# Fitting a minibinder to a Mob1/phocein family protein

A phenylalanine near the start of a target helix lies between both helices of an 88-residue minibinder. The target is a bilaterian Mob1/phocein family protein, and we follow the binder through a series of mutants, each built on the best design so far. All structures and binding effects here are computed, not measured.

Target sequence: MISVSIEVCFSDIPFPKDFRQICKKILTRLFRVFVHVYIHHFDRLIDIGAEPHVNTLYKHFYFFVTEHSMVSSKELEALKEMTERLLESSHNRRFRHVQAKLVG

Starting binder: DDKEELKGMMDDLKDLMKEFKKNFAKTMKALAKAIKKLKDDDDDDDDDDDDEEEVEFLKKIMKKMKKIYSEMTPLFQSPIFLLSLLLQ

That phenylalanine is the target's Phe19. From it, a hydrophobic strip runs through Ile26, Leu30 and Val33, with Lys25 and Arg29 along one edge and Leu57, Phe61 and Phe64 along the other. Every mutation below is in the binder.

## 1. Leu82Ile

Leu82, late in the binder's second helix, rests against the target's Val54. The short version for Leu82Ile: likely no change in binding. Isoleucine keeps that contact and adds the target's Val37 and Leu57, while the binder's Asp2 loses the target's His41. Either hydrophobic shape seems to fit, and leucine stays.

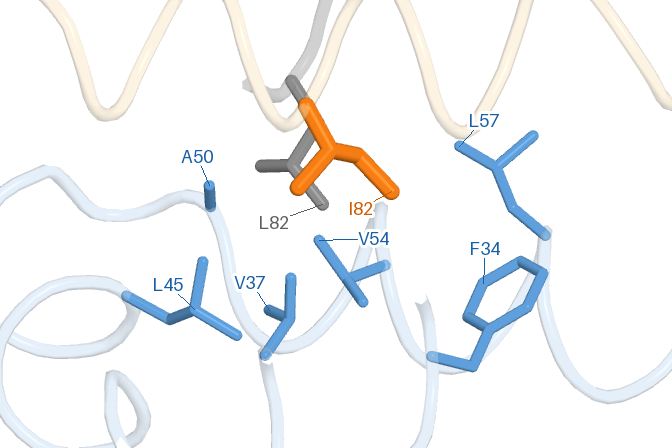
Leu82Ile near the target's Val37, Val54 and Leu57, with the old side chain gray, the new one orange and target residues blue. Here and below, any dashes link polar atoms that lie close in one sampled model; only those that persist from model to model count as bonds in the text.

## 2. Asp12Tyr/Leu31Val

In the first helix, Asp12 forms a salt bridge with the target's Arg29, and Leu31 grazes its Ile13. With Asp12Tyr/Leu31Val, the modelled binder appears to bind much less tightly.

Tyrosine lies against Arg29 but cannot pair with its charge, and valine finds no stable partner. The binder's Glu19 also loses its salt bridge to the target's Lys25, and Met72 leaves the target's Ile26. Lost charge pairing may contribute, but either mutation could be responsible. Both are dropped.

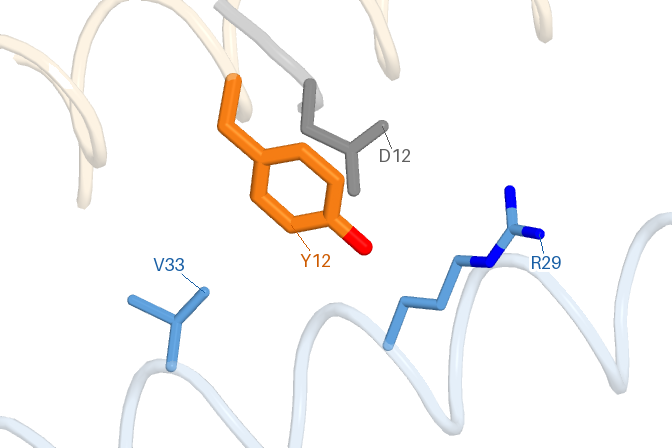
Asp12Tyr beside the target's Arg29 and Val33.

## 3. Thr27Leu/Leu31Trp

Thr27 and Leu31, a turn apart in the first helix, brush the target's Pro16 and Ile13 respectively. With Thr27Leu/Leu31Trp in place, the binder is predicted to fall far behind the starting design. It cannot be placed reliably on the target, so there are no new contacts to interpret. The larger side chains might crowd the target's loop, but that is a guess. Neither is kept.

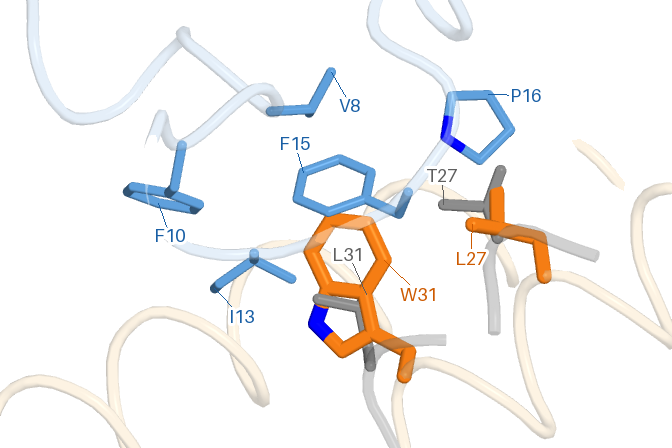
Thr27Leu/Leu31Trp laid onto the earlier design's pose, near the target's Ile13, Phe15 and Pro16.

## 4. Leu13Tyr/Lys26Phe

Leu13 touches the target's Leu30 and Val33, while Lys26, further along the first helix, has no regular partner. The verdict on Leu13Tyr/Lys26Phe: likely worse binding.

Tyrosine trades Val33 for the target's Ile26, and the phenylalanine stays off the interface. The binder's Phe20 and Leu75 gain contacts, but the Glu19 salt bridge goes, and Met72 and Pro79 lose the target's Ile26 and Phe34. A bulky ring may disturb the packing, though its effect is not isolated. The starting design stands.

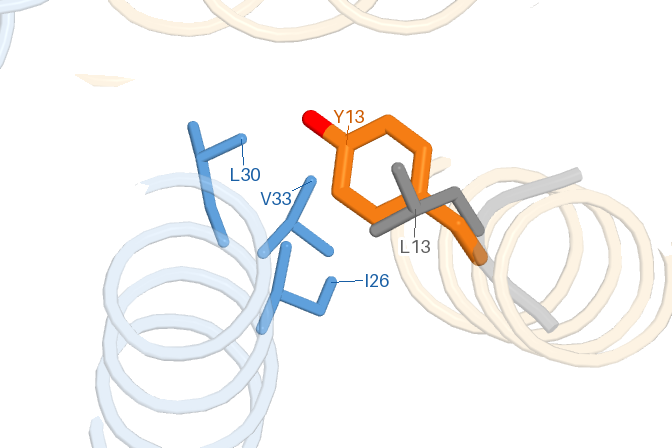
Leu13Tyr among the target's Ile26, Leu30 and Val33.

## 5. Glu19Gln/Pro79Val

Glu19, in the first helix, touches the target's Ile22 and pairs with its Lys25. Pro79, in the second, sits against the target's Leu30 and Phe34. With Glu19Gln/Pro79Val, the computed binding is much tighter, making this the best design so far.

Valine keeps proline's partners and adds the target's Val33, and the binder's Phe20 reaches the target's Cys23. Glutamine gives up the salt bridge and only skims Ile22. Valine plausibly fills the hydrophobic patch better, and it restores a backbone NH that proline cannot offer a helix. Still, the credit belongs to the pair, and both carry forward.

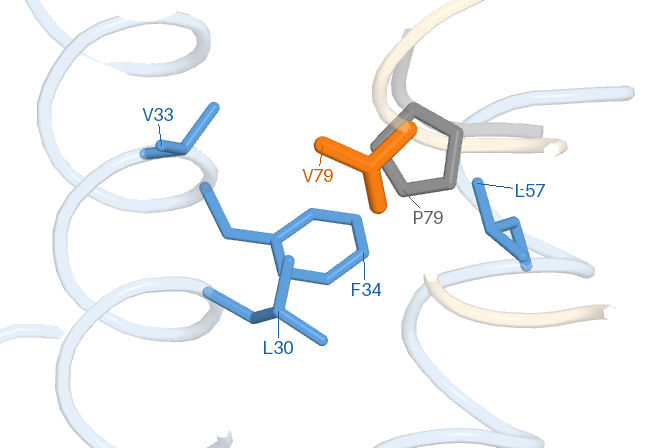
Pro79Val facing the target's Leu30, Val33 and Phe34.

## 6. Phe20Leu

Phe20, in the first helix, meets the target's Phe19, Cys23 and Ile26. With Phe20Leu in place, the binder outperforms the best design so far in predicted binding and replaces it.

Leucine holds the same partners and adds the target's Ile22. The binder's Leu13, Leu16 and Tyr69 pick up the target's Arg29, Lys25 and Phe19 respectively, while Phe76 and Leu86 lose its Ile26 and Leu45. A smaller, more flexible side chain may let the helices settle more snugly.

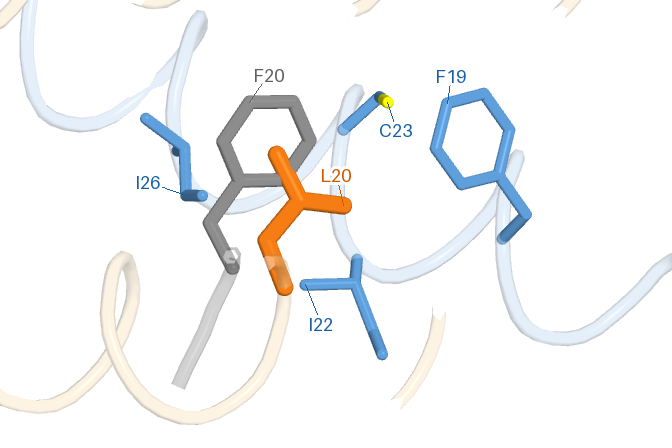
Phe20Leu among the target's Phe19, Ile22, Cys23 and Ile26.

## 7. Tyr69Phe

Tyr69, in the second helix, leans on the target's Phe19. The short version for Tyr69Phe: likely the same affinity. The ring still meets Phe19, suggesting that the hydroxyl adds little. Tyrosine stays.

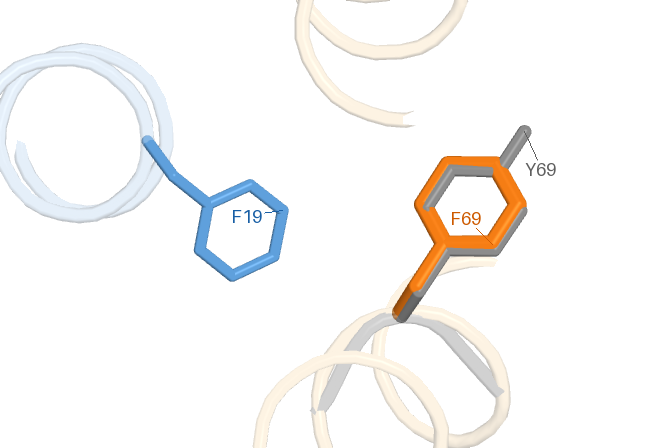
Tyr69Phe next to the target's Phe19.

## 8. Met10Arg

Met10, in the first helix, makes no lasting contact with the target. With Met10Arg, the modelled binder appears to hold on just as tightly. Arginine finds no partner either, which probably explains why the added charge is tolerated. It is not adopted.

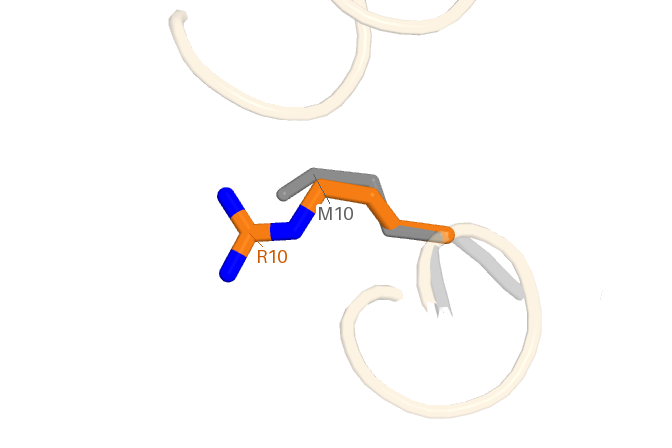
Met10Arg, with no target residue close enough to draw.

## 9. Glu71Asn

Glu71, in the second helix, lies against the target's Phe64. With Glu71Asn in place, the binder is predicted to match the best design so far. The shorter, neutral asparagine still touches Phe64, so the charge seems unnecessary for this contact. Glutamate remains.

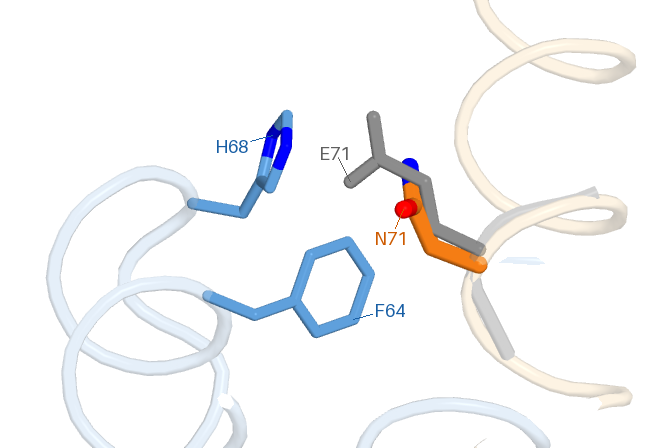
Glu71Asn near the target's Phe64 and His68.

## 10. Leu75Phe

Leu75, a turn further on, nestles against the target's Phe61 and Phe64. The forecast for Leu75Phe: little change in binding. The ring keeps both partners and extends to the target's Leu57 and His60. There appears to be room for it, but the contacts don't explain why the wider reach earns nothing. Leucine stays.

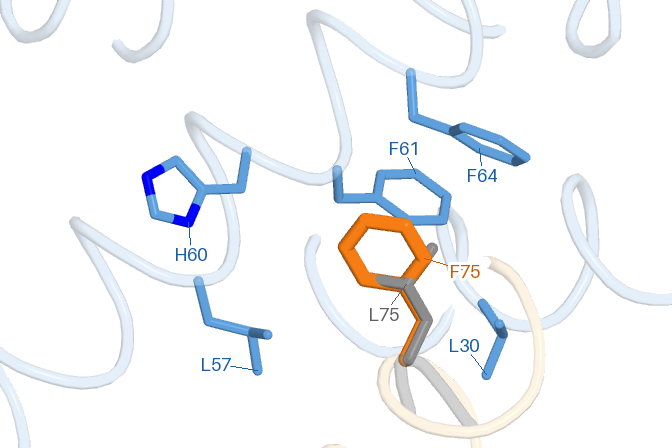
Leu75Phe beside the target's Leu57, His60, Phe61 and Phe64.

## 11. Lys7Ile/Ser78Glu

Lys7, in the first helix, is off the interface, and Ser78, in the second, touches the target's Leu57. With Lys7Ile/Ser78Glu, the expected grip is about as tight as before. Glutamate keeps Leu57 and hydrogen-bonds to the target's His53, while isoleucine stays out of contact. The new bond may only repay the cost of displacing water. Neither mutation is kept.

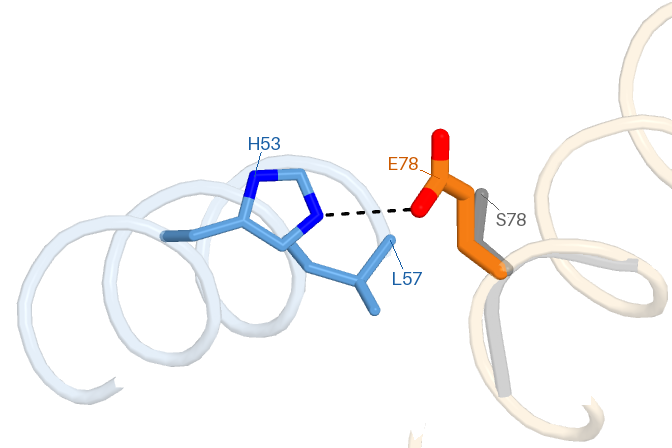
Ser78Glu near the target's His53 and Leu57.

## 12. Asp2Glu/Leu75Phe

Asp2, at the start of the first helix, touches the target's His41, and Leu75 meets its Phe61 and Phe64. With Asp2Glu/Leu75Phe in place, predicted binding is level with the best design so far. Glutamate stays with His41, and phenylalanine again adds the target's Leu57 and His60. Both sites seem to accept more bulk without rewarding it, and the pair is set aside.

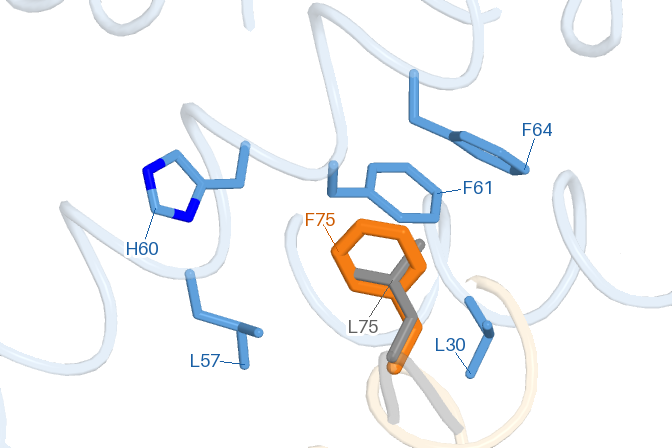
Leu75Phe, from the double mutant, with the target's Leu57, His60, Phe61 and Phe64.

## 13. Thr27Asn/Phe57Ala

Thr27 now rests on the target's Pro16, and Phe57, in the second helix, contacts its Ile6 and Pro14. The short version for Thr27Asn/Phe57Ala: binding likely unchanged.

Asparagine keeps Pro16 and hydrogen-bonds to the target's Asp18, which also gains a hydrogen bond from the binder's Asn23 and a salt bridge from Lys26. Alanine loses the ring's contacts, and Tyr69 slips off the target's Phe19. Gains may offset losses, or neither may matter much. Both mutations are left behind.

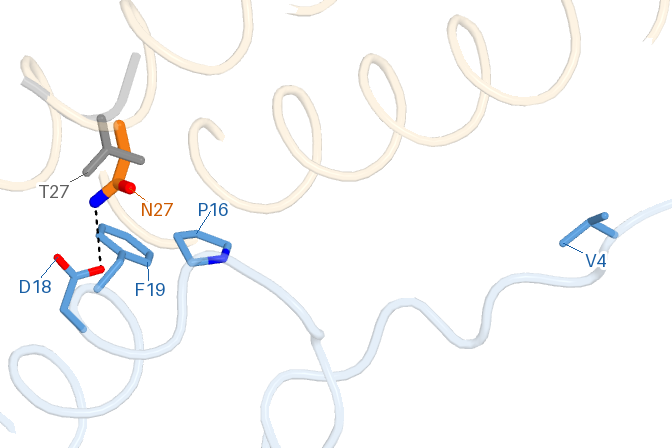
Thr27Asn beside the target's Pro16, Asp18 and Phe19.

## 14. Asp2Glu

Asp2, which touches the target's His41, now changes alone. With Asp2Glu, the modelled complex looks just as tight. Glutamate offers the same charge to the same partner, so the extra length probably matters little. Aspartate stays.

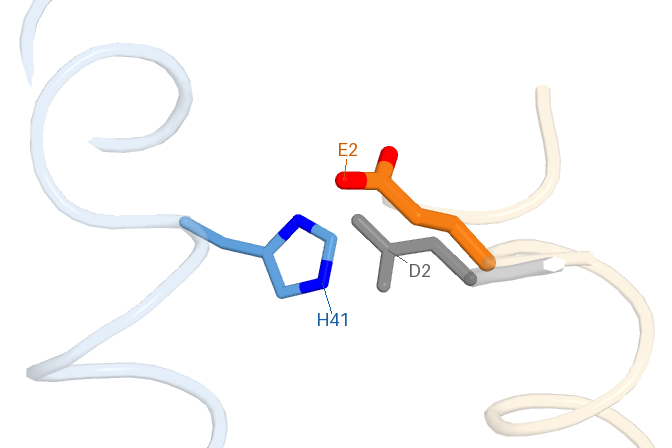
Asp2Glu next to the target's His41.

## 15. Phe57Ala

Phe57, against the target's Ile6 and Pro14, also changes alone. With Phe57Ala in place, the binder is expected to keep pace with the best design so far. Both contacts vanish, while the binder's Ala34 picks up the target's Ile13. The ring seems dispensable, so the Asp18 bonds in mutant 13 probably had little to make up for. Phenylalanine is retained.

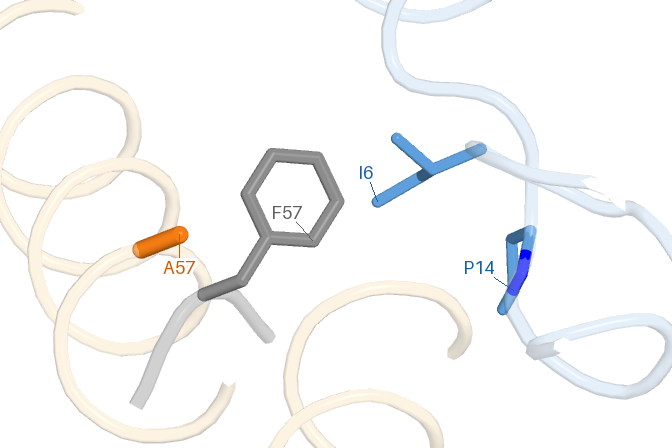
Phe57Ala near the target's Ile6 and Pro14.

## 16. Asp44Ala/Ile68Met

Asp44 sits in the binder's connecting loop, with no steady partner. Ile68, in the second helix, touches the target's Phe15, Phe19, Phe64 and His68. The outlook for Asp44Ala/Ile68Met: similar predicted binding. Alanine stays clear of the target, and methionine loses only Phe15. This aromatic cluster seems to accept either hydrophobic side chain. Neither mutation carries forward.

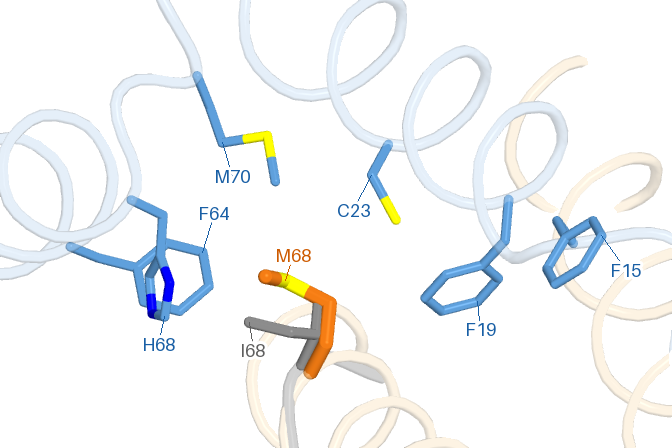
Ile68Met among the target's Phe15, Phe19, Phe64 and His68.

## 17. Lys64Gln/Glu71Ala

In the second helix, Lys64 lies along the target's Phe15 and Glu71 along its Phe64. With Lys64Gln/Glu71Ala, computed binding appears about as strong. Glutamine lets go of the target. Alanine still reaches Phe64, though the binder's Met72 no longer does. As with asparagine, position 71 seems to need neither length nor charge. The pair is not adopted.

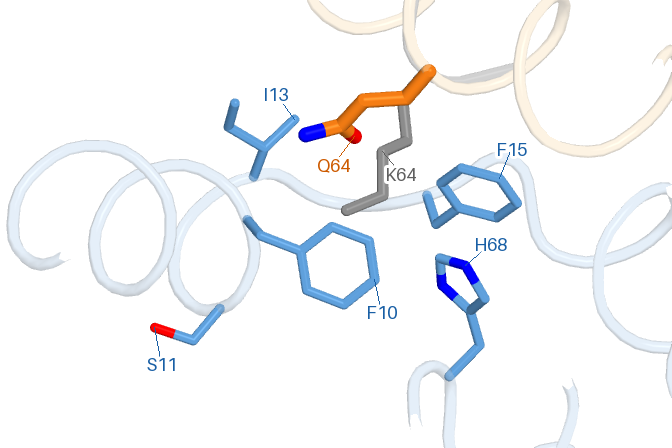
Lys64Gln near the target's Ile13, Phe15 and His68.

## 18. Leu83Lys

Leu83, late in the second helix, touches the target's Val33. With Leu83Lys in place, the binder is predicted to tie with the best design so far.

Lysine makes no lasting contact, and the binder's Val79 and Leu6 lose the target's Val33 and His41 respectively. Meanwhile Asp2 touches the target's His40 and forms backbone hydrogen bonds with its His36 and His41. That rearrangement may compensate, or position 83 may be peripheral. Leucine stays.

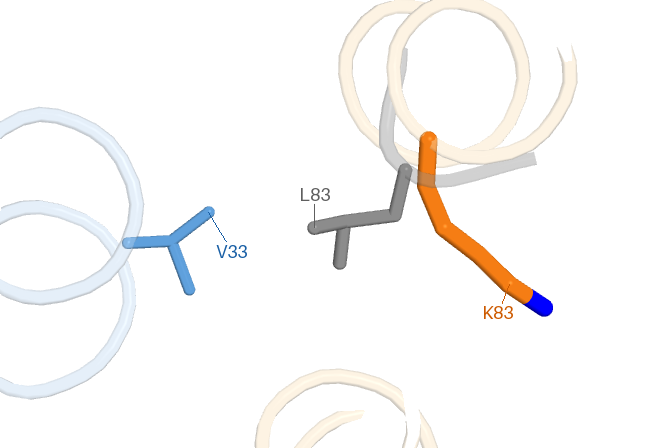
Leu83Lys beside the target's Val33.

## 19. Phe24Met

Phe24, in the first helix, sits against the target's Phe19. The short version for Phe24Met: likely no difference in binding. Methionine preserves that contact, although the binder's Tyr69 loses it. Hydrophobic cover seems sufficient here without a ring. The mutation is not kept.

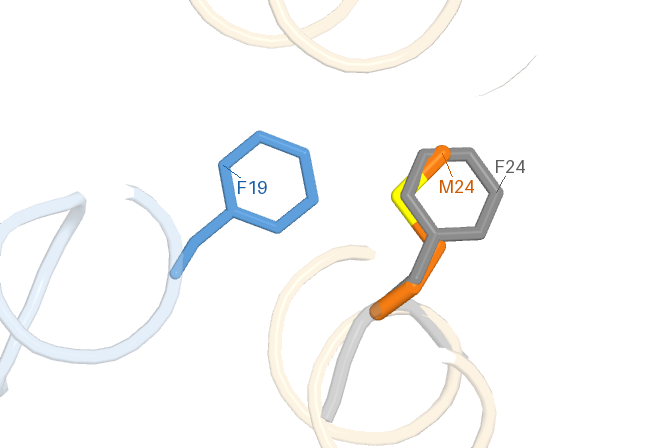
Phe24Met against the target's Phe19.

## The final design

The best design overall is mutant 6, carrying Glu19Gln/Phe20Leu/Pro79Val. It is predicted to bind far better than the start, with a confidently modelled interface.

Final binder: DDKEELKGMMDDLKDLMKQLKKNFAKTMKALAKAIKKLKDDDDDDDDDDDDEEEVEFLKKIMKKMKKIYSEMTPLFQSVIFLLSLLLQ

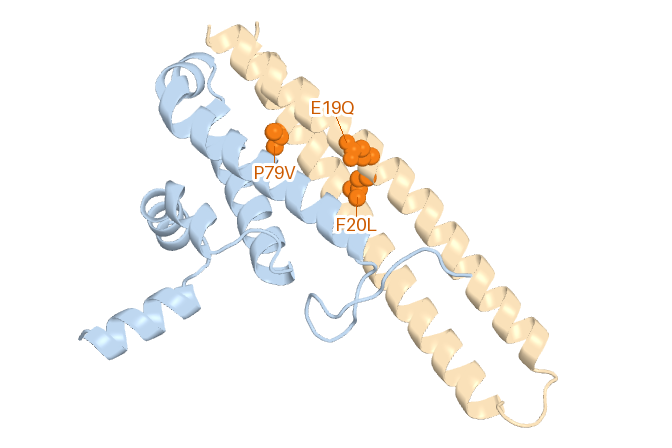
The final complex, with the target pale blue, the binder pale orange and side chains that differ from the start shown as orange spheres.

## What this target wants

The predictions favor a well-fitted hydrophobic face. The clearest preference is leucine over phenylalanine at binder position 20, facing the target's Phe19, Ile22, Cys23 and Ile26. They also favor valine at 79, against the target's Leu30, Val33 and Phe34, though it was only tested alongside glutamine at 19.

The binder's Leu13, Leu16, Met65 and Met72 fill out the core, but none was changed alone. Positions 24, 68, 69, 75 and 82 each accept another hydrophobic side chain. Positions 2, 7, 10, 44, 57, 64, 71, 78 and 83 tolerate the substitutions tried, and new polar bonds to the target's Asp18 or His53 bring no evident predicted gain.

The combinations to avoid are Asp12Tyr/Leu31Val, Thr27Leu/Leu31Trp and Leu13Tyr/Lys26Phe. Each puts a large aromatic into the first helix, although no single mutation can be blamed. In these models, a close fit along the target's hydrophobic strip seems to count for more than added bulk.